# Designing a minibinder against a Bacillales non-ribosomal peptide synthetase module

Target, a Bacillales non-ribosomal peptide synthetase module (possibly a single domain of it): MRFDSQEVEQAFELYRELALKGVISGDKANTYKVNEAIYTLTNQFVDKLDADCITVGHEVHLIPRTKLSPFHISNEYIKRQFLGSKSSNSDIYLMYLCSIVLIGSFYNSYQSTEPTIEFMTYEVWVQQVNDRIESLKRHDQEQLEKLEKEYSYRWSAIIEKWETLDELKESASRQTGRTMSRLSFIDTVRRFLQEYDLVEFIGQNEVSLTEKTKVIVGRYFMEREFNRGILEFLYGFEEQEDTHASY

Starting binder: MKNFFAFLLHMFITFLEYRFKNNDEDEDDRRELLAFARMLVRLVFDDDGDDGGSEEDRRLYRYFMSRLDRLE

All structures and effects on binding below were predicted by computer, not measured.

## Mutant 1: R19N + R59P

In the starting binder, the first baseline, Arg19 hydrogen-bonded to the backbone of target Phe71 and Ile73 and to Asn75 and Tyr96. Binder Arg59 only grazed target Phe233.

The mutant was predicted to bind far more weakly and was dropped. It could not be placed reliably on the target. Asparagine is probably too short to replace arginine's hydrogen bonds, and proline may have disrupted helix 3, so either change could be responsible.

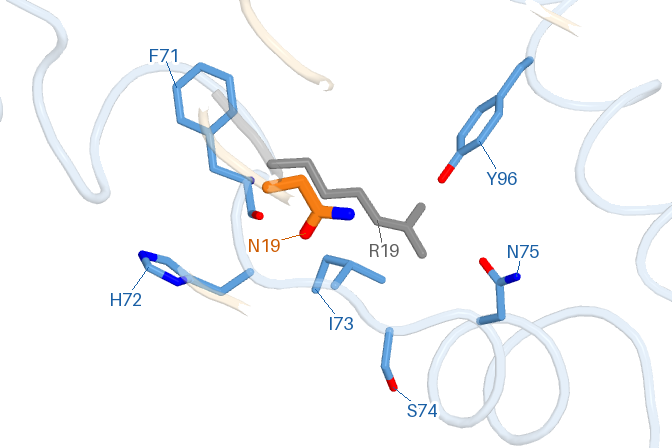
R19N near target Phe71, Ile73, Asn75 and Tyr96, with the old side chain gray, the new one orange and target residues blue. Each close-up shows one of several predicted models, with close polar atoms joined by dashes; the text goes by what most predictions agree on, which may be fewer bonds.

## Mutant 2: N3G + L16V + N22Y + R59L

Binder Asn22 lay against target His72. Binder Asn3 and Arg59 brushed target Leu234 and Phe233, respectively, while the binder's Leu16 had no stable partner.

Predicted binding improved, and this became the baseline. Tyr22 packed against and hydrogen-bonded to target Asp50 and Arg65, and Leu59 met target Glu238. Gly3 and Val16 made no lasting contact. Tyrosine's long ring and polar tip plausibly suited this charged patch, although no change was tested alone.

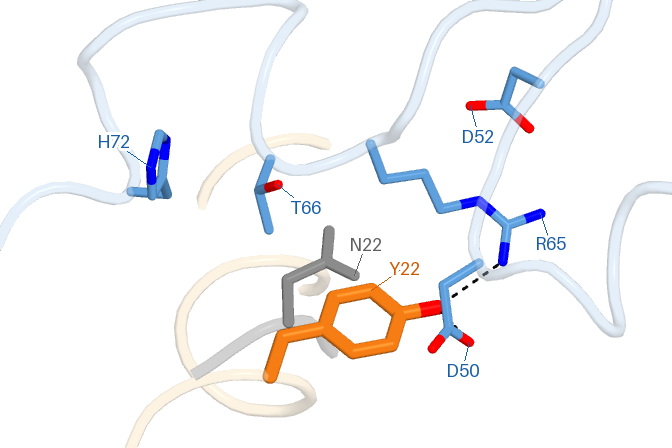
N22Y with target Asp50, Arg65, Thr66 and His72.

## Mutant 3: F15V + M39Y

Phe15, in binder helix 1, sat among target Leu68, Ser69, Phe71 and Tyr220. Met39, in helix 2, rested on target Trp155.

Predicted affinity fell sharply, and the baseline stayed. No dependable binding arrangement emerged. Valine may have left a gap where the ring had been, and rigid tyrosine may not have fitted where flexible methionine did.

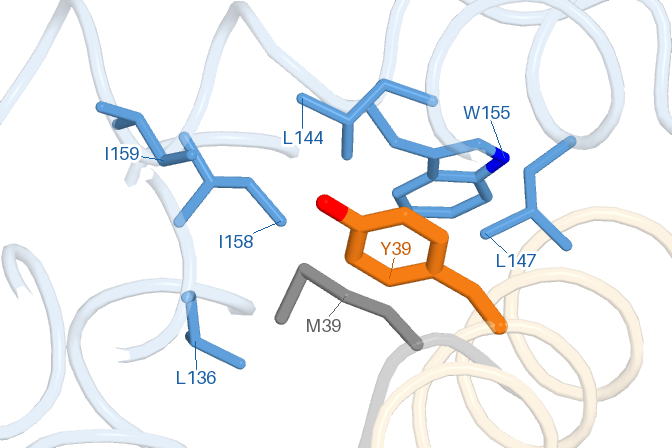
M39Y with target Leu136, Trp155 and Ile158.

## Mutant 4: L8Y + S66K

Leu8, in binder helix 1, touched target Ile100. Ser66, in helix 3, had no consistent contact.

The pair was predicted to be severely damaging and was discarded. Tyr8 still met Ile100, Lys66 found no partner, and binder Asp29 lost its packing with target Asn75. These contacts hardly explain so large an effect, though a bigger, more polar ring may be awkward beside Ile100.

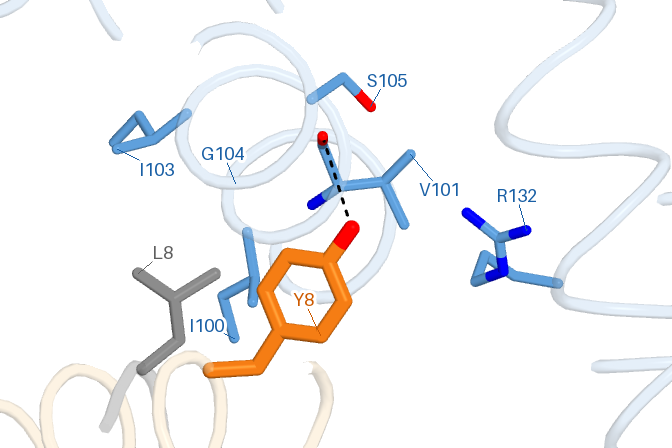
L8Y with target Ile100, Ile103 and Gly104.

## Mutant 5: M11L + Y63W

Binder Met11 leaned on target Tyr220, and binder Tyr63 on target Ile230 and Leu234.

This mutant was predicted to bind more weakly, so it was not kept. The binder shifted, with Leu11 meeting target Ile103 and Val217, and Trp63 meeting target Asn227 and Leu231. Other contacts appeared, but binder Tyr22 no longer packed on target Asp50. Both changes preserved hydrophobic character, so altered shape may have been the cost.

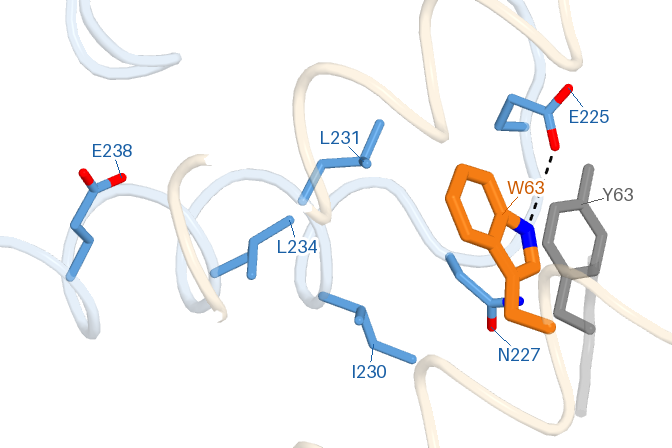
Y63W with target Asn227, Ile230, Leu231 and Leu234.

## Mutant 6: A6S + F7T

In binder helix 1, Ala6 had no regular partner, while Phe7 lay against target Phe221 and Arg224.

Predicted affinity rose, and both changes entered the baseline. Thr7 packed on target Tyr220 and Phe221 and hydrogen-bonded to Arg224, which Ser6 lightly touched. The binder moved, bringing its Tyr22 against target Thr66 and its Tyr63 away from target Ile230. Small hydroxyl side chains may have let the helix settle better while offering the arginine a polar partner.

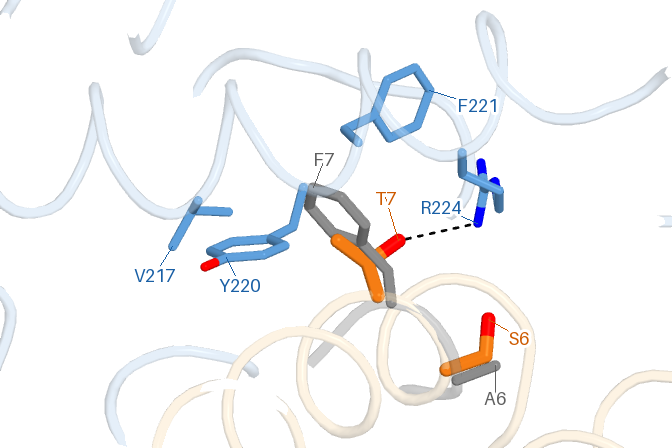
F7T and A6S with target Tyr220, Phe221 and Arg224.

## Mutant 7: F4L + A35D + M39E + R70Q

Binder Phe4 contacted target Gly104, Tyr107, Tyr110 and Val217. In helix 2, Ala35 touched target Tyr151, and Met39 nestled among target Leu136, Trp155 and Ile158. Binder Arg70 had no steady contact.

Predicted binding was greatly reduced, and the set was rejected. Leu4 kept Gly104 and Tyr107, Asp35 hydrogen-bonded to target Ser152, and Gln70 remained unengaged. Glu39 retained only Trp155. Placing a charge in that hydrophobic site was a likely penalty, but the changes could not be separated.

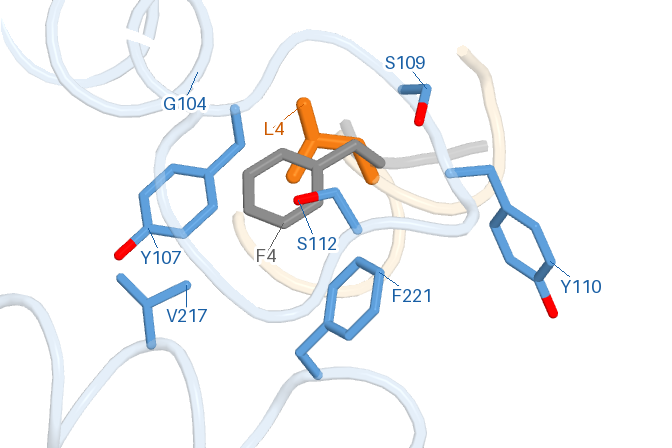
F4L with target Gly104, Tyr107, Tyr110 and Val217.

## Mutant 8: M1D

Met1, at the binder's N-terminus, rested against target Arg132.

The change was predicted to be tolerated, with no clear gain, and was not adopted. Asp1 touched target Tyr110 instead. Exchanging a hydrophobic residue for an acid with so little effect suggested that this end contributed little.

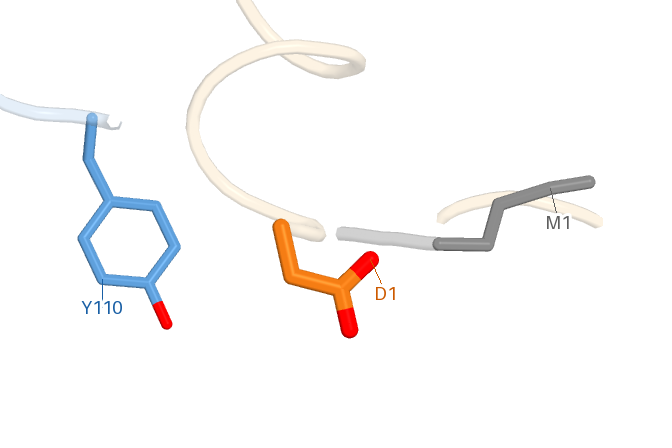
M1D with target Tyr110, the old binder laid onto the new pose.

## Mutant 9: F12L

Phe12, midway along binder helix 1, packed against target Phe71, Tyr96 and Ile100.

This single change was predicted to make binding much weaker, and phenylalanine stayed. Leu12 reached only Phe71. Being hydrophobic was apparently not enough, as the site seemed to need a broad ring to span its walls.

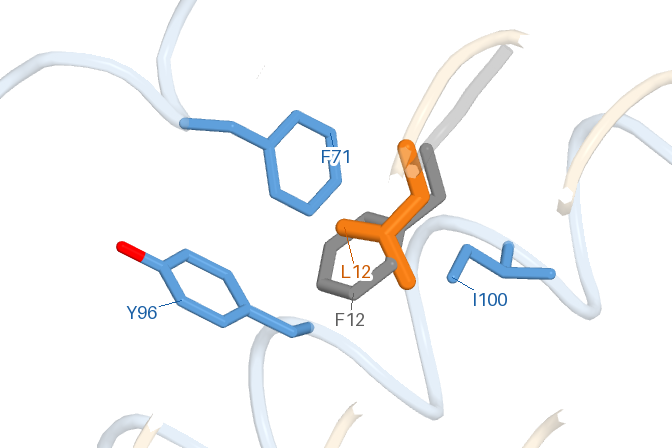
F12L with target Phe71, Tyr96 and Ile100.

## Mutant 10: R19Q + R42Y

Binder Arg19 lay on target His72 and hydrogen-bonded to Asn75, Tyr96 and the backbone of Phe71 and Ile73. Arg42, in binder helix 2, touched target Gln143 and Leu147.

Predicted affinity fell, leaving the baseline in place. Tyr42 kept the old partners and added target Leu144, but Gln19 merely skimmed its site and formed no hydrogen bonds. Their loss was the likelier cause, since glutamine lacks arginine's reach and array of donors.

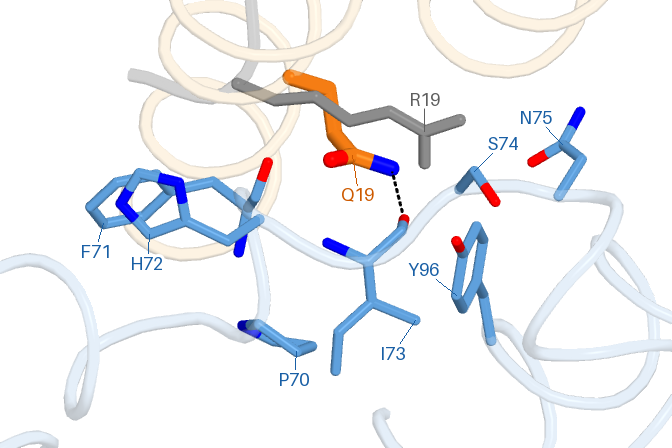
R19Q with target Phe71, His72, Ile73, Asn75 and Tyr96.

## Mutant 11: R19Y

Here the only change was to binder Arg19, which linked the target's Phe71–Ile73 backbone with Asn75 and Tyr96.

The substitution was predicted to be damaging and was set aside. Tyr19 kept only the hydrogen bond to Asn75, and binder Tyr22 traded its packing on target Arg65 for His72. A hydroxyl apparently could not stand in for a guanidinium group, which can donate to several acceptors at once.

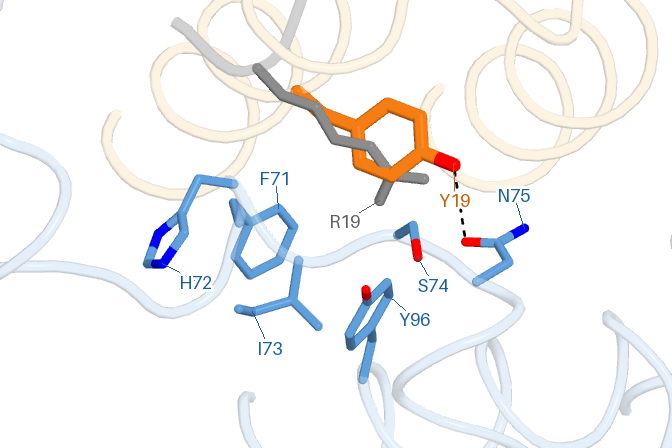
R19Y with target Phe71, Ile73, Asn75 and Tyr96.

## Mutant 12: F12S + D48A

Binder Phe12 occupied the site lined by target Phe71, Tyr96 and Ile100. Asp48, in a binder loop, formed a salt bridge with target Arg138.

A steep drop in predicted binding followed, and neither change was retained. Ser12 made only glancing contact with Ile100, and Ala48 had no stable partner. Given the result with leucine, removing the ring could have been enough, though the lost salt bridge may have contributed.

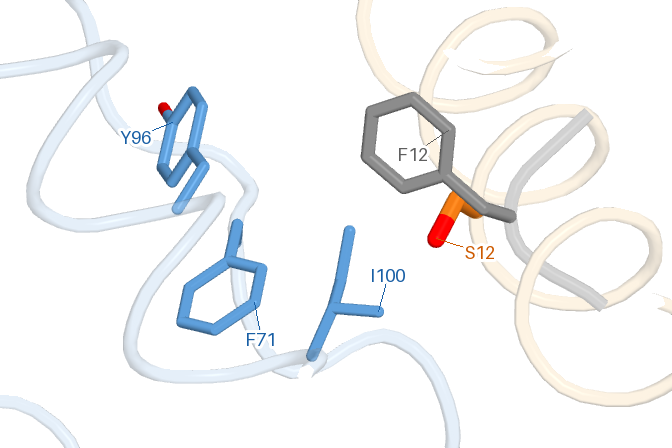
F12S with target Phe71, Tyr96 and Ile100.

## Mutant 13: T14Y + D47L

Thr14, in binder helix 1, packed on target Tyr220, while the binder's loop residue Asp47 hydrogen-bonded to target Ser135.

The mutant was predicted to bind much more weakly and went no further. Tyr14 hydrogen-bonded to target Arg65 instead, and Leu47 made no lasting contact. Binder His10 lost target Tyr220, and binder Arg19 lost its bond to the target's Phe71 backbone. The bulky ring may have disturbed its neighbours, though its effect was not isolated.

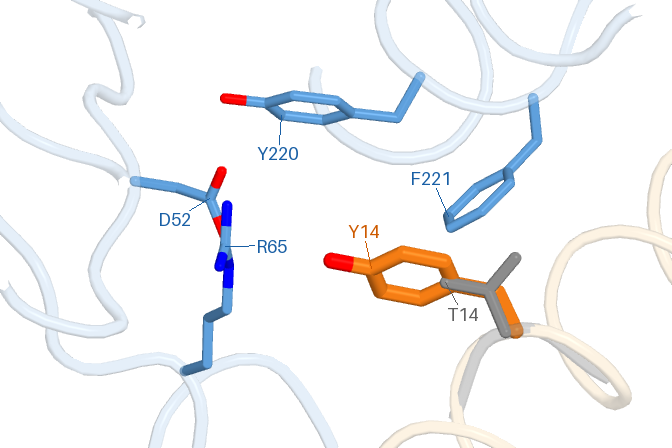
T14Y with target Arg65 and Tyr220.

## Mutant 14: F4I

Phe4, near the start of binder helix 1, sat against target Gly104, Tyr107, Tyr110 and Val217.

The change was predicted to be advantageous and joined the baseline. Ile4 kept only Gly104 and Tyr107, but binder His10 and Phe15 gained packing on target Glu223 and Tyr220, respectively. A smaller side chain may have eased the helix's fit, though those gains also appeared with the neutral M1D and so do not fully explain the result. Leucine had made the same contacts here in mutant 7, whose loss may therefore have come from its other changes.

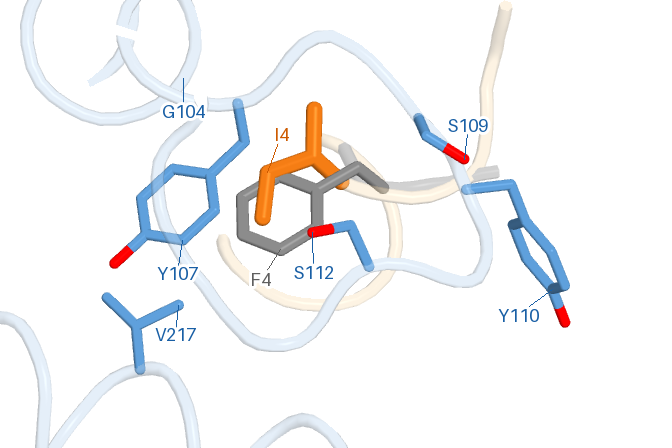
F4I with target Gly104, Tyr107, Tyr110 and Val217.

## Mutant 15: F5Y + Y63D

Binder Phe5 touched target Ile100, Gly104 and Arg132. Binder Tyr63 packed on target Asn227 and Leu231 and hydrogen-bonded to Asn227.

Predicted binding was essentially unchanged, so the baseline stood. Tyr5 lost Arg132 but gained a hydrogen bond to the backbone of target Val101, while Asp63 kept only Leu231. Both positions may be permissive, or a gain at one may have offset a loss at the other.

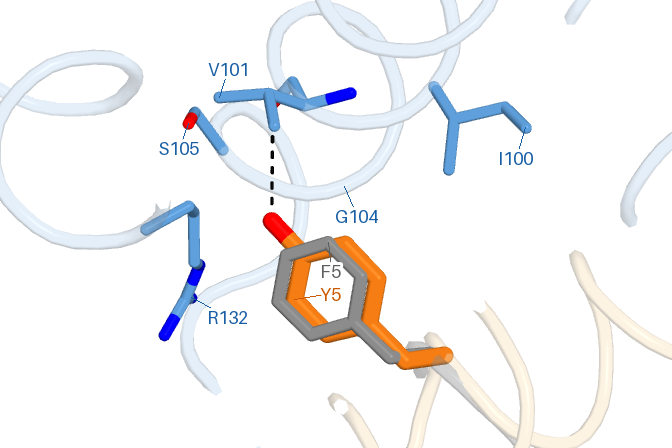
F5Y with target Ile100, Val101, Gly104 and Arg132.

## Mutant 16: D29Y + E32K + F36H + R38I

In binder helix 2, Asp29 hydrogen-bonded to target Asn89, and Glu32 to Asn89 and Tyr93. Binder Phe36 sat among target Tyr93, Tyr96, Leu97 and Ile158, and binder Arg38 lay on target Tyr151.

Predicted affinity fell steeply, and the changes were abandoned. No credible complex was modelled. Losing both acidic hydrogen-bond acceptors and putting polar histidine in a hydrophobic site could each have hurt, but their shares remained unknown.

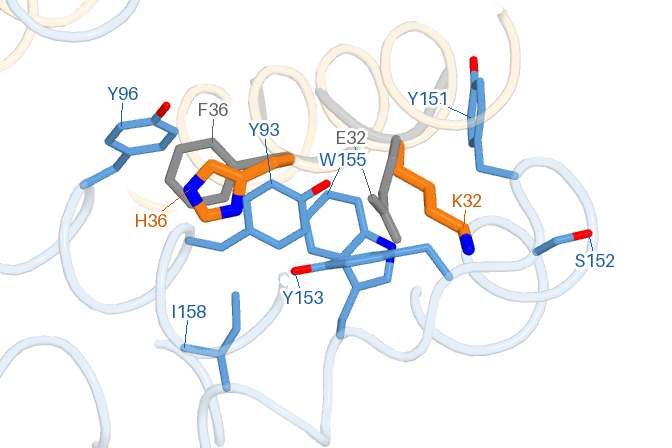
F36H and E32K with target Tyr93, Tyr96, Tyr153 and Ile158.

## What the target wants from a binder

The best design was mutant 14, carrying N3G + F4I + A6S + F7T + L16V + N22Y + R59L. Its interface was modelled with confidence, and it was predicted to bind far more tightly than the starting binder.

Final binder: MKGIFSTLLHMFITFVEYRFKYNDEDEDDRRELLAFARMLVRLVFDDDGDDGGSEEDRLLYRYFMSRLDRLE

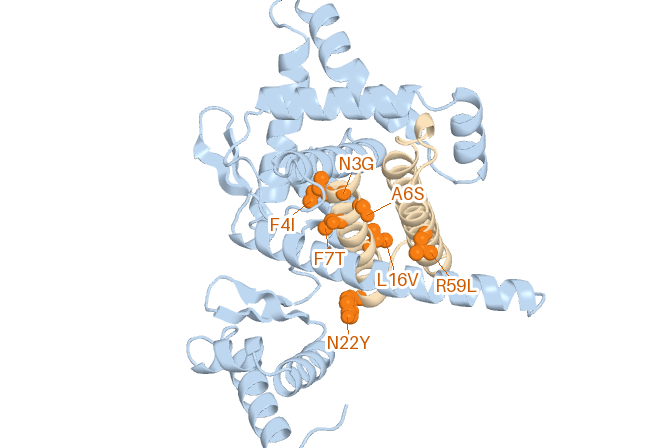
The final complex, with the target pale blue, the binder pale orange and side chains that differ from the start as orange spheres.

The predictions most clearly favored two anchors in binder helix 1: phenylalanine at 12, against target Phe71, Tyr96 and Ile100, and arginine at 19, bonding to the target's Phe71–Ile73 backbone, Asn75 and Tyr96. They also preferred isoleucine to phenylalanine at 4. With less certainty, because the changes came in groups, they favored small hydroxyl residues at 6 and 7 near target Arg224, and tyrosine at 22 beside target Asp50 and Arg65.

Grouped changes also supported keeping the binder's Leu8, Met11, Thr14 and Phe15. In helix 2, the predictions favored acids at 29 and 32 facing target Asn89, and hydrophobic Phe36 and Met39 against the surface running from target Tyr93 to Trp155 and Ile158. They argued against shrinking position 12 or replacing Arg19 and, more tentatively, against tyrosine at 8, 14 or 39, charge at 39 and proline within helix 3.